The binder covers a patch of bacterial 5-oxoprolinase subunit A where a helical stretch, bearing histidines and small side chains, is flanked by loops rich in arginine. An exposed phenylalanine and an aspartate lie in one of those loops, so the surface offers both charged and nonpolar partners.

Target sequence: MNDVASPSRTIDLNADLGEGVGDDAAMLALVTSANIACGFHAGTPTLLHRTCRNAVEADVRIGAQVSYPDLPGFGRRFMDVTHDDLVADVLYQVGALRALAESVGGTVEYVKPHGALYNTIVHHTAQARAVVDAVAAAGLPLMCLPGSEAQRLARDAGLPVILEAFADRGYTPQGTLVPRSEPGALLTDPSRVAERVVRLAQSGQIVAVDGTVLDVAADSVCLHGDTPGAVEHARHVRAALAGADVVVRAR

Starting binder sequence: MLVLSIIPKDDGTAILALFDEDGELYPFKGDLKDPETKKQLDKVRKKYLKMTPEEGEEAMDLYNFNFSKIKKKLKKESSEELYKKFKKKVDEL

Structure prediction before any mutation:
């Protein structure tokens, strides 16, 4: 659709929930999509069931936050899994969360890989293919990073994607995320986080740590950081988007 | 920090890359089905799996950040030179 009939810009806001950390209720009041853990990196069935219910009651879109099977590592460590095991692991997690969501009147509407798996499918073609195959078999769109192998393979397979950017992470001039060990990796000032998101929503642009202006196609912006900072960042972002006439809704 | 990156190829080989705490990369193209490759991977995995979640996250950040350096080294050096460097680094674990 051309923009002639829609003068306002739209952007989705997403956050990781059901992980047993942070303030899920506060975040549900501020985001439009919830990446709910599926038990492989975090979350117990009771917690995930309640998280799904709360997301439905808040009218927040539910995504399956699938992971490597790594509870001790919170899914943040690379695992050299086979194609077939990864396909099955993704489908199992989607199915588990889907059952919980449906029992409370909701549905799972997308998949977003967690942690190391999310980062692995940026360049790891074989695992990206496994994730795309599994998500296609589940009949859901895949949330992924622009320019990733996951995006390329999803496009080639005709799988819808939700392109994601990060509100609180520094970007390199090459469009990658600054490693957490490096200066500029995190934006901690809520005003700068909000400015980042508004500019992205209005113009499709992110300013890298060296001042380079990047063109970034994003449908959704992830809000995270430590627990107190995440809610504060989300509040500033919502206020700034409202002031800029940007509609916040699931895309 | 010791970073293991595995980039499998469609032909049954993979790029294995170690990124050490001095910023040096030790890339190697290996056959994932070769018992020697699996043995070297198992040594690194045992150390890698003792990482905290934060260390694992940093390793993935460095992998994605340095991916182009891995490709550049693979084009510049022979497979034999890369294998020797990689194996020597793994044997030091």
């Amino acid at each position: 659709m051309n923009d002639v009939a829609s003068p306002s810009r739209t952007i989705d806001l997403n956050a990781d929930l059901g992980e047993g950390v942070g303030d899920d209720a506060a975040m549900l009041a501020l985001v439009t999509s919830a990446n709910i853990a599926c038990g492989f990196h975090a979350g117990t069935p009771t917690l995930l069931h309640r998280t799904c219910r709360n997301a439905v009651e808040a009218d927040v879109r539910i995504g399956a936050q699938v992971s490597y099977p790594d509870l001790p590592g919170f899914g943040r460590r690379f695992m050299d899994v086979t194609h077939d095991d990864l396909v099955a692991d993704v489908l199992y997690q989607v199915g588990a969360l889907r059952a919980l969501a449906e029992s409370v009147g909701g549905t799972v509407e997308y998949v977003k890989p967690h942690g190391a798996l999310y980062n692995t499918i940026v360049h790891h073609t074989a695992q990206a293919r496994a994730v795309v195959d599994a998500v296609a078999a589940a009949g859901l769109p895949l949330m992924c990073l622009p320019g990733s192998e996951a995006q390329r393979l999803a496009r080639d397979a005709g799988l819808p994607v939700i392109l994601e950017a990060f509100a609180d992470r520094g970007y390199t001039p090459q469009g990658t995320l600054v490693p957490r060990s490096e200066p500029g990796a995190l934006l901690t000032d809520p005003s700068r986080v909000a400015e980042r998101v508004v500019r992205l929503a209005q113009s499709g642009q992110i300013v890298a740590v060296d001042g380079t202006v990047l063109d970034v196609a994003a449908d959704s912006v992830c809000l995270h950081g430590d627990t107190p900072g995440a809610v504060e960042h989300a509040r500033h972002v919502r206020a700034a988007l409202a002031g800029a006439d940007v509609v916040v809704r699931a895309r | 920090m010791l970073v293991l990156s595995i980039i499998p190829k469609d032909d049954g080989t993979a790029i294995l890359a170690l990124f050490d705490e001095d910023g040096e990369l030790y890339p190697f193209k290996g056959d994932l089905k070769d018992p020697e490759t699996k043995k070297q991977l198992d040594k690194v995995r045992k150390k890698y799996l003792k990482m905290t979640p934060e260390e694992g996250e940093e390793a993935m950040d460095l992998y994605n950040f340095n991916f182009s350096k891995i490709k550049k080294k693979l084009k510049k050096e022979s497979s034999e030179e890369l294998y020797k460097k990689f194996k020597k680094k793994v044997d030091e674990l």

All structures and outcomes here come from computation, and no affinity has been measured.

The starting binder, a 93-residue miniprotein, lays its second helix across the target's Ala116 to His123 stretch and the loop containing Pro179 and Arg180. Its first helix meets the target's Arg77, Phe78 and Asp80, and its first strand runs past the target's His124. Each variant is built on the baseline, the best design up to that point, and is compared with it.

Replacing Glu54 with Asn in the binder's second helix is expected to hurt. Glu54 has no persistent contact with the target, yet with Asn the complex can no longer be modelled reliably. The contacts do not explain this, though Asn is a poorer helix former and removes a negative charge facing an arginine-rich region. Glu54 stays.

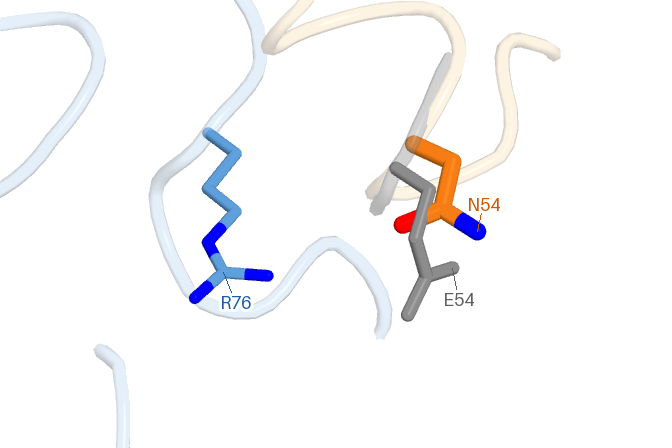
Glu54 to Asn near the target's Arg76, with the old side chain in gray, the new one in orange and target residues in blue. The close-ups each come from a single predicted structure, whose polar contacts are dashed; some don't hold up in repeat predictions, and the text doesn't count them.

Ile7 to Leu, in the first strand, is predicted to be neutral. Ile7 only grazes the target's His123, and Leu makes no lasting contact. Exchanging similar hydrocarbons at such a marginal position seems to matter little, and the baseline keeps Ile.

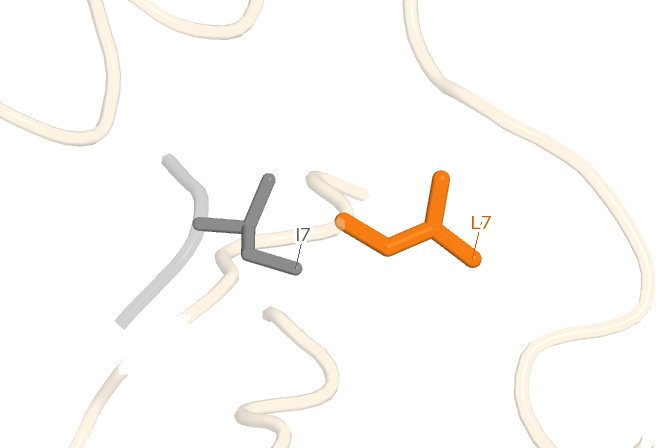
Ile7 to Leu, with the old binder laid onto the new pose and no target residue close enough to be drawn.

With Pro8 to Arg, computed binding goes up. Pro8 rests against the target's His124 and Ala126. Arg still touches His124, adds a backbone hydrogen bond to it and forms a salt bridge with the target's Asp80, while the binder's Ile7 settles against His124 too. The gain could come from the charge or from the backbone, since proline restricts a strand's shape and has no amide hydrogen to donate. Arg8 joins the baseline.

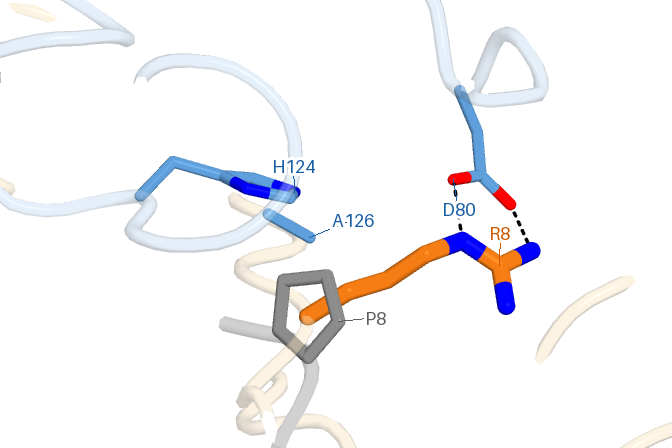
Pro8 to Arg, with the target's Asp80, His124 and Ala126.

The next variant combines Arg8 to Asp, Met60 to Tyr and Phe67 to Glu, and predicted binding is much weaker. Asp8 loses Arg's contacts with the target's Asp80 and His124, and Glu67 gives up Phe's contact with the target's His123. Met60 lies against the target's Ala116, Asn119 and Thr120, whereas the bulkier Tyr touches Phe78, Thr120 and His123. The binder shifts, and although its Asn64 gains a hydrogen bond to His123, its Glu57 loses a salt bridge to the target's Arg76. Charge repulsion, crowding and the lost ring are all plausible causes that cannot be separated here. None of the three is kept.

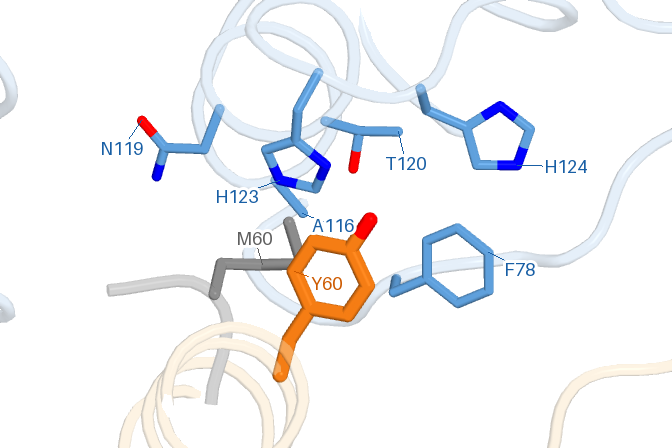
Met60 to Tyr, with the target's Phe78, Ala116, Asn119, Thr120, His123 and His124.

Changing Asn64 to Leu in the second helix is expected to help a great deal. Asn64 hydrogen bonds to the backbone of the target's Asn119 and touches His123. Leu gives up that bond and nestles against the target's Asn119 and Val122. The binder's Tyr63 now touches the target's Thr120 and bonds to its backbone, and the binder's Asp61 lies closer against the target's Arg180, while a few contacts with the target's Arg76, Arg77 and Ser181 lapse. This spot probably rewards nonpolar burial more than a hydrogen bond, and Leu also suits a helix better. Leu64 is carried forward.

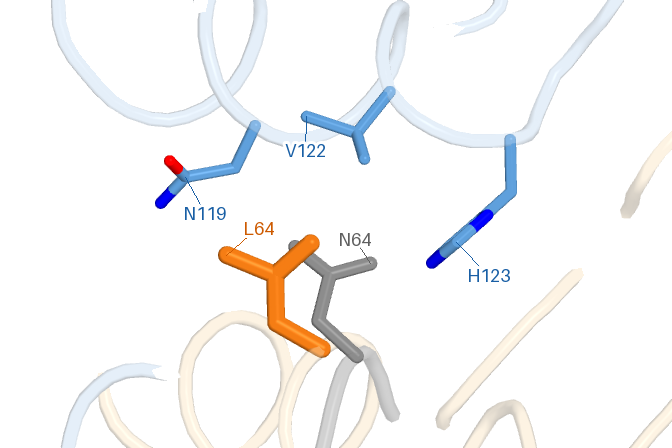
Asn64 to Leu, with the target's Asn119, Val122 and His123.

Predicted affinity is far lower for Pro53 to Gln. Pro53 starts the second helix and sits against the target's Gly73 and Arg77, and with Gln no dependable binding arrangement emerges. A compact, rigid ring may both set the start of the helix and fit against this part of the target in a way that a long polar side chain cannot. The baseline retains Pro53.

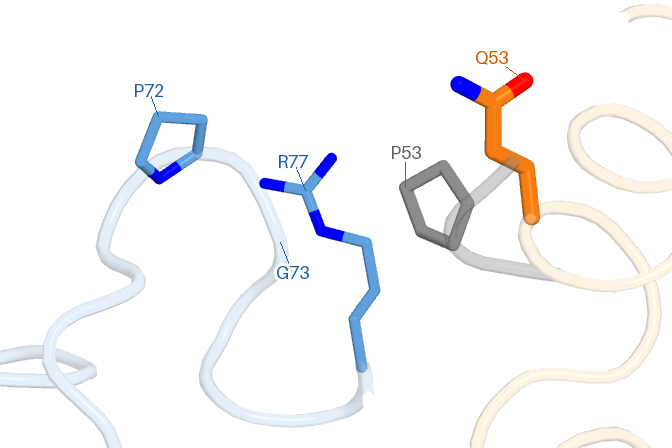
Pro53 to Gln, with the target's Pro72, Gly73 and Arg77.

When Asp61 becomes Ser, computed binding goes down sharply. Asp61 touches the target's Pro179 and Arg180, forming both a salt bridge with Arg180 and a hydrogen bond to its backbone. Ser keeps only the Pro179 contact, presumably because it is short and uncharged. It is not adopted.

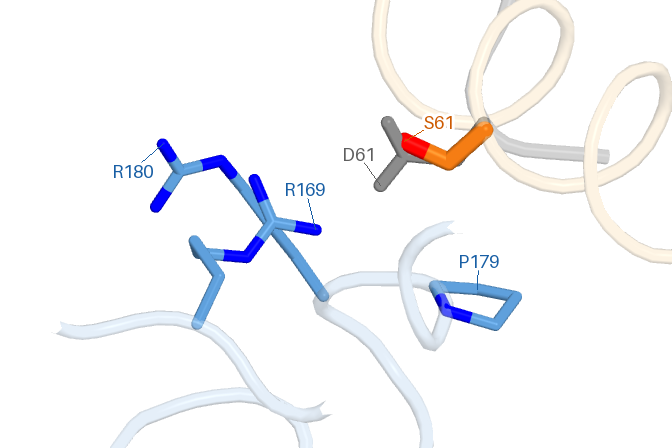
Asp61 to Ser, with the target's Arg169, Pro179 and Arg180.

Asp61 to Asn is predicted to be strongly deleterious. Asn has nearly the size and shape of Asp, yet it too holds only the target's Pro179 and loses Arg180. The binder's Leu62 also lets go of Pro179, and its Tyr63 of the target's Thr120. Taken with the Ser result, this suggests that the negative charge is what matters, and that it helps seat the surrounding helix. Asp61 remains.

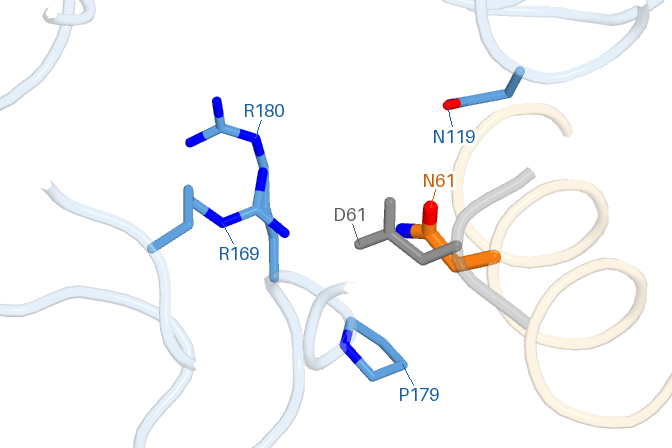
Asp61 to Asn, with the target's Asn119, Arg169, Pro179 and Arg180.

Arg45 to Lys, in the first helix, leaves predicted binding about the same. Arg45 lies against the target's Asp80 and forms a salt bridge with it. Lys loses the close packing but preserves the bridge, so either positive side chain appears to serve. The baseline stays with Arg.

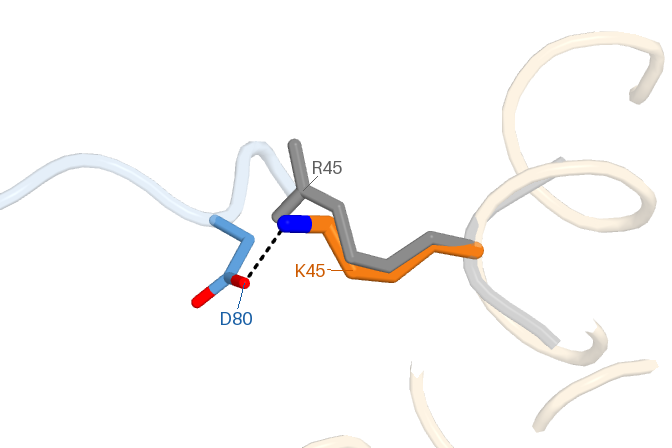
Arg45 to Lys, with the target's Asp80.

For Thr52 to Ile, predicted binding is much weaker. Thr52, in the loop just before the second helix, only brushes the target's Arg77, but the Ile variant cannot be placed on the target with any certainty. So light a contact does not account for the loss. Threonine often caps the start of a helix with its hydroxyl, which Ile lacks, so the cause may lie within the binder. Thr52 is retained.

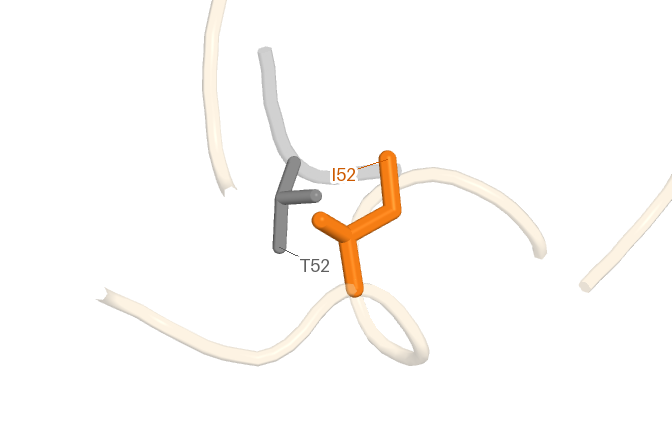
Thr52 to Ile, with the variant laid onto the earlier design's pose and no target residue close enough to be drawn.

Turning Tyr48 into His is expected to hurt badly. Tyr48, in the first helix, leans on the target's Phe78, and with His the modelled complex becomes unreliable. The smaller, more polar ring is probably a poor substitute against an exposed phenylalanine. Tyr48 stays in place.

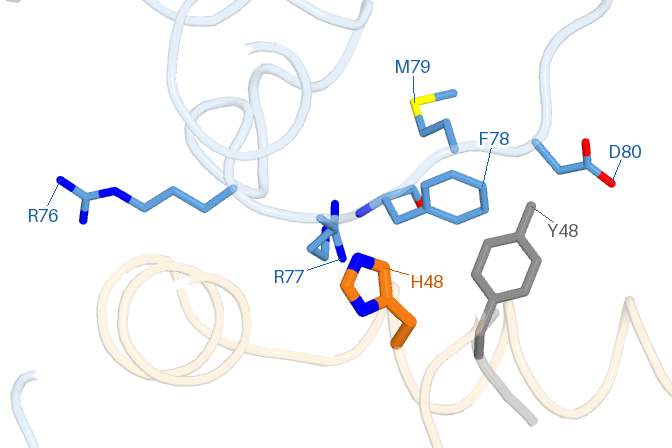
Tyr48 to His, with the target's Arg76, Arg77, Phe78, Met79 and Asp80.

Arg8 to Gly makes no appreciable difference to predicted affinity. The salt bridge with the target's Asp80 disappears, as does a hydrogen bond from the binder's Tyr63 to the backbone of the target's His123. Gly, however, keeps the main-chain hydrogen bonds that Arg makes with the target's His124 and Ala126 in this baseline, and adds one with Thr125. The earlier gain over Pro may therefore owe more to the backbone than to the charge. Asp had no lasting contact here, but it came with other replacements and may be repelled by Asp80. The baseline keeps Arg8.

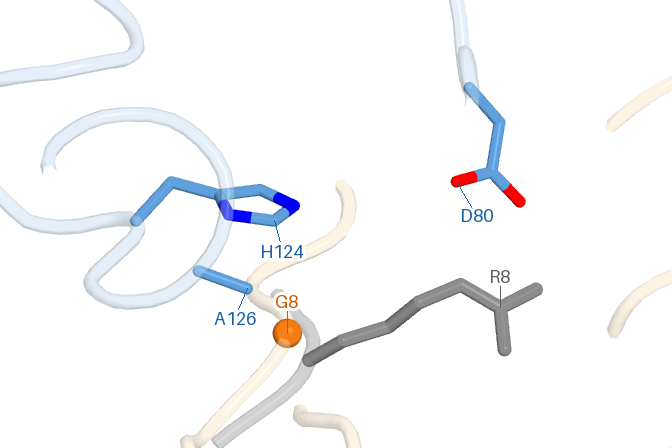
Arg8 to Gly, with the target's Asp80, His124 and Ala126.

With Tyr48 to Lys, Leu64 to Ser and Phe67 to Leu together, computed binding goes down steeply. In the baseline, Tyr48 meets the target's Phe78, Leu64 its Asn119 and Val122, and Phe67 its His123, while the variant has no trustworthy placement at all. Stripping so much nonpolar surface is a likely cause, in line with the single replacements at positions 48 and 64, but the share of each is unknown. All three are discarded.

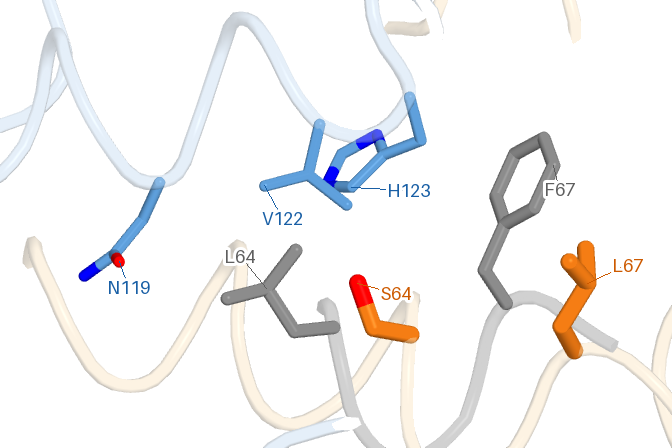
Leu64 to Ser and Phe67 to Leu, with the target's Asn119, Val122 and His123.

Another variant carries Phe19 to Glu, Phe67 to Tyr and Glu92 to Lys, and it is predicted to be beneficial. Position 19, in the second strand, and position 92, in the third helix, make no persistent contact with the target before or after. Tyr67 lies against the target's His123 just as Phe does, and the binder's Asp10 gains a contact with the target's Thr125. These small differences do not clearly explain the gain, and no one replacement can be credited. All three enter the baseline.

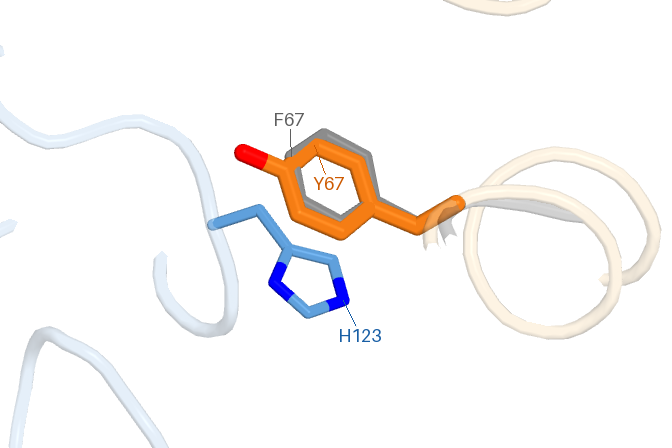
Phe67 to Tyr, with the target's His123.

Predicted affinity is much lower when Asp10 to Gln, Arg45 to Glu and Tyr67 to Phe are combined. Asp10, in a loop, touches the target's Thr125 and forms a salt bridge with its Arg129, whereas Gln only skims Arg129. Glu45 puts a negative charge beside the target's Asp80, where Arg supplies an opposite one. Phe67 still meets the target's His123, but the binder's first strand loses contacts with the target's His123, His124 and Ala126. The disrupted charge pairs are the likeliest cause, though neither is tested alone. The baseline is unchanged.

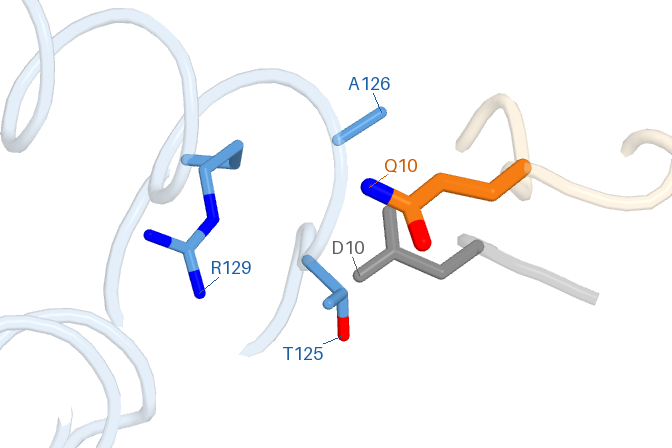
Asp10 to Gln, with the target's Thr125, Ala126 and Arg129.

Ser5 to Ile, in the first strand, is expected to hurt severely. Ser5 has no lasting contact with the target, yet Ile leaves the complex without a credible arrangement. The contacts offer no explanation, although a bulkier side chain might disturb the binder's own packing. Ser5 is kept.

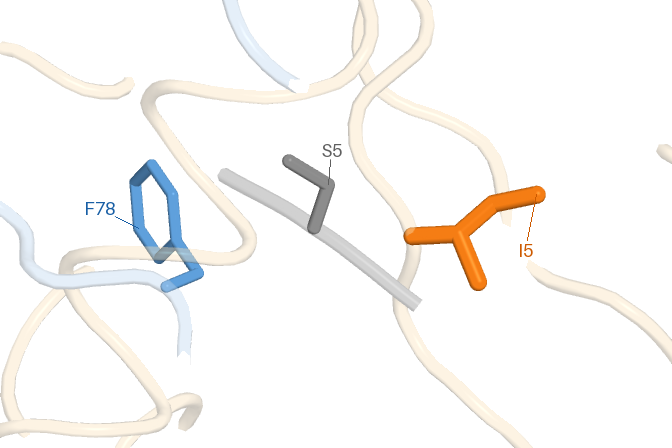
Ser5 to Ile, with the variant laid onto the earlier design's pose and the target's Phe78 drawn.

The best design overall carries Pro8 to Arg, Phe19 to Glu, Asn64 to Leu, Phe67 to Tyr and Glu92 to Lys. Its predicted binding is far stronger than that of the starting binder, and its interface is modelled with confidence.

Final binder sequence: MLVLSIIRKDDGTAILALEDEDGELYPFKGDLKDPETKKQLDKVRKKYLKMTPEEGEEAMDLYLFNYSKIKKKLKKESSEELYKKFKKKVDKL

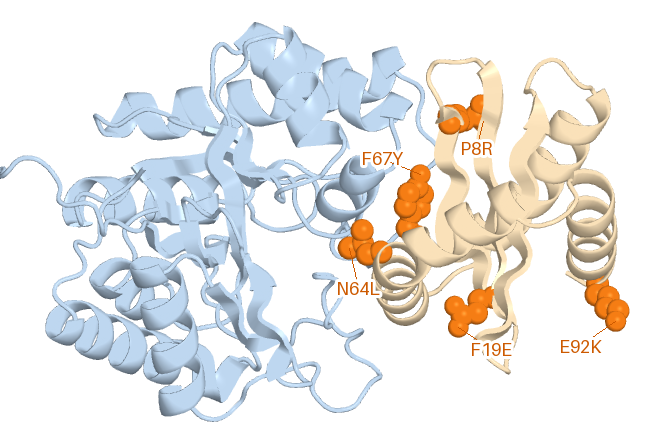
The whole final complex, with the target in pale blue, the binder in pale orange and the side chains that differ from the start as orange spheres.

Against this target, the predictions favor a binder helix with a nonpolar side chain at 64, such as Leu, beside the target's Asn119 and Val122, and a negatively charged Asp61 engaging the target's Arg180. They also favor Tyr48 against the target's Phe78 and Pro53 against its Gly73. These have the clearest support from single replacements. Met60 over the target's Ala116 to Thr120 stretch, an aromatic ring at 67 against its His123, and Asp10 paired with its Arg129 are part of the preferred interface, but were changed only in combinations. The binder's Glu57, Tyr63 and Phe65 contact the target's Arg76, Thr120 and Pro179 respectively, and remain untested.

Near the target's Asp80, the predictions accept Arg or Lys at binder position 45. At position 8 they favor a backbone able to hydrogen bond with the target's His124 and Ala126, as with Arg or Gly. They argue against proline at 8, neutralizing Asp61, small polar residues at 48 or 64 and, less certainly, acidic side chains near Asp80. They also favor leaving the binder's Ser5, Thr52 and Glu54 alone, since the replacement tried at each is predicted to weaken binding even though these residues make little or no contact with the target.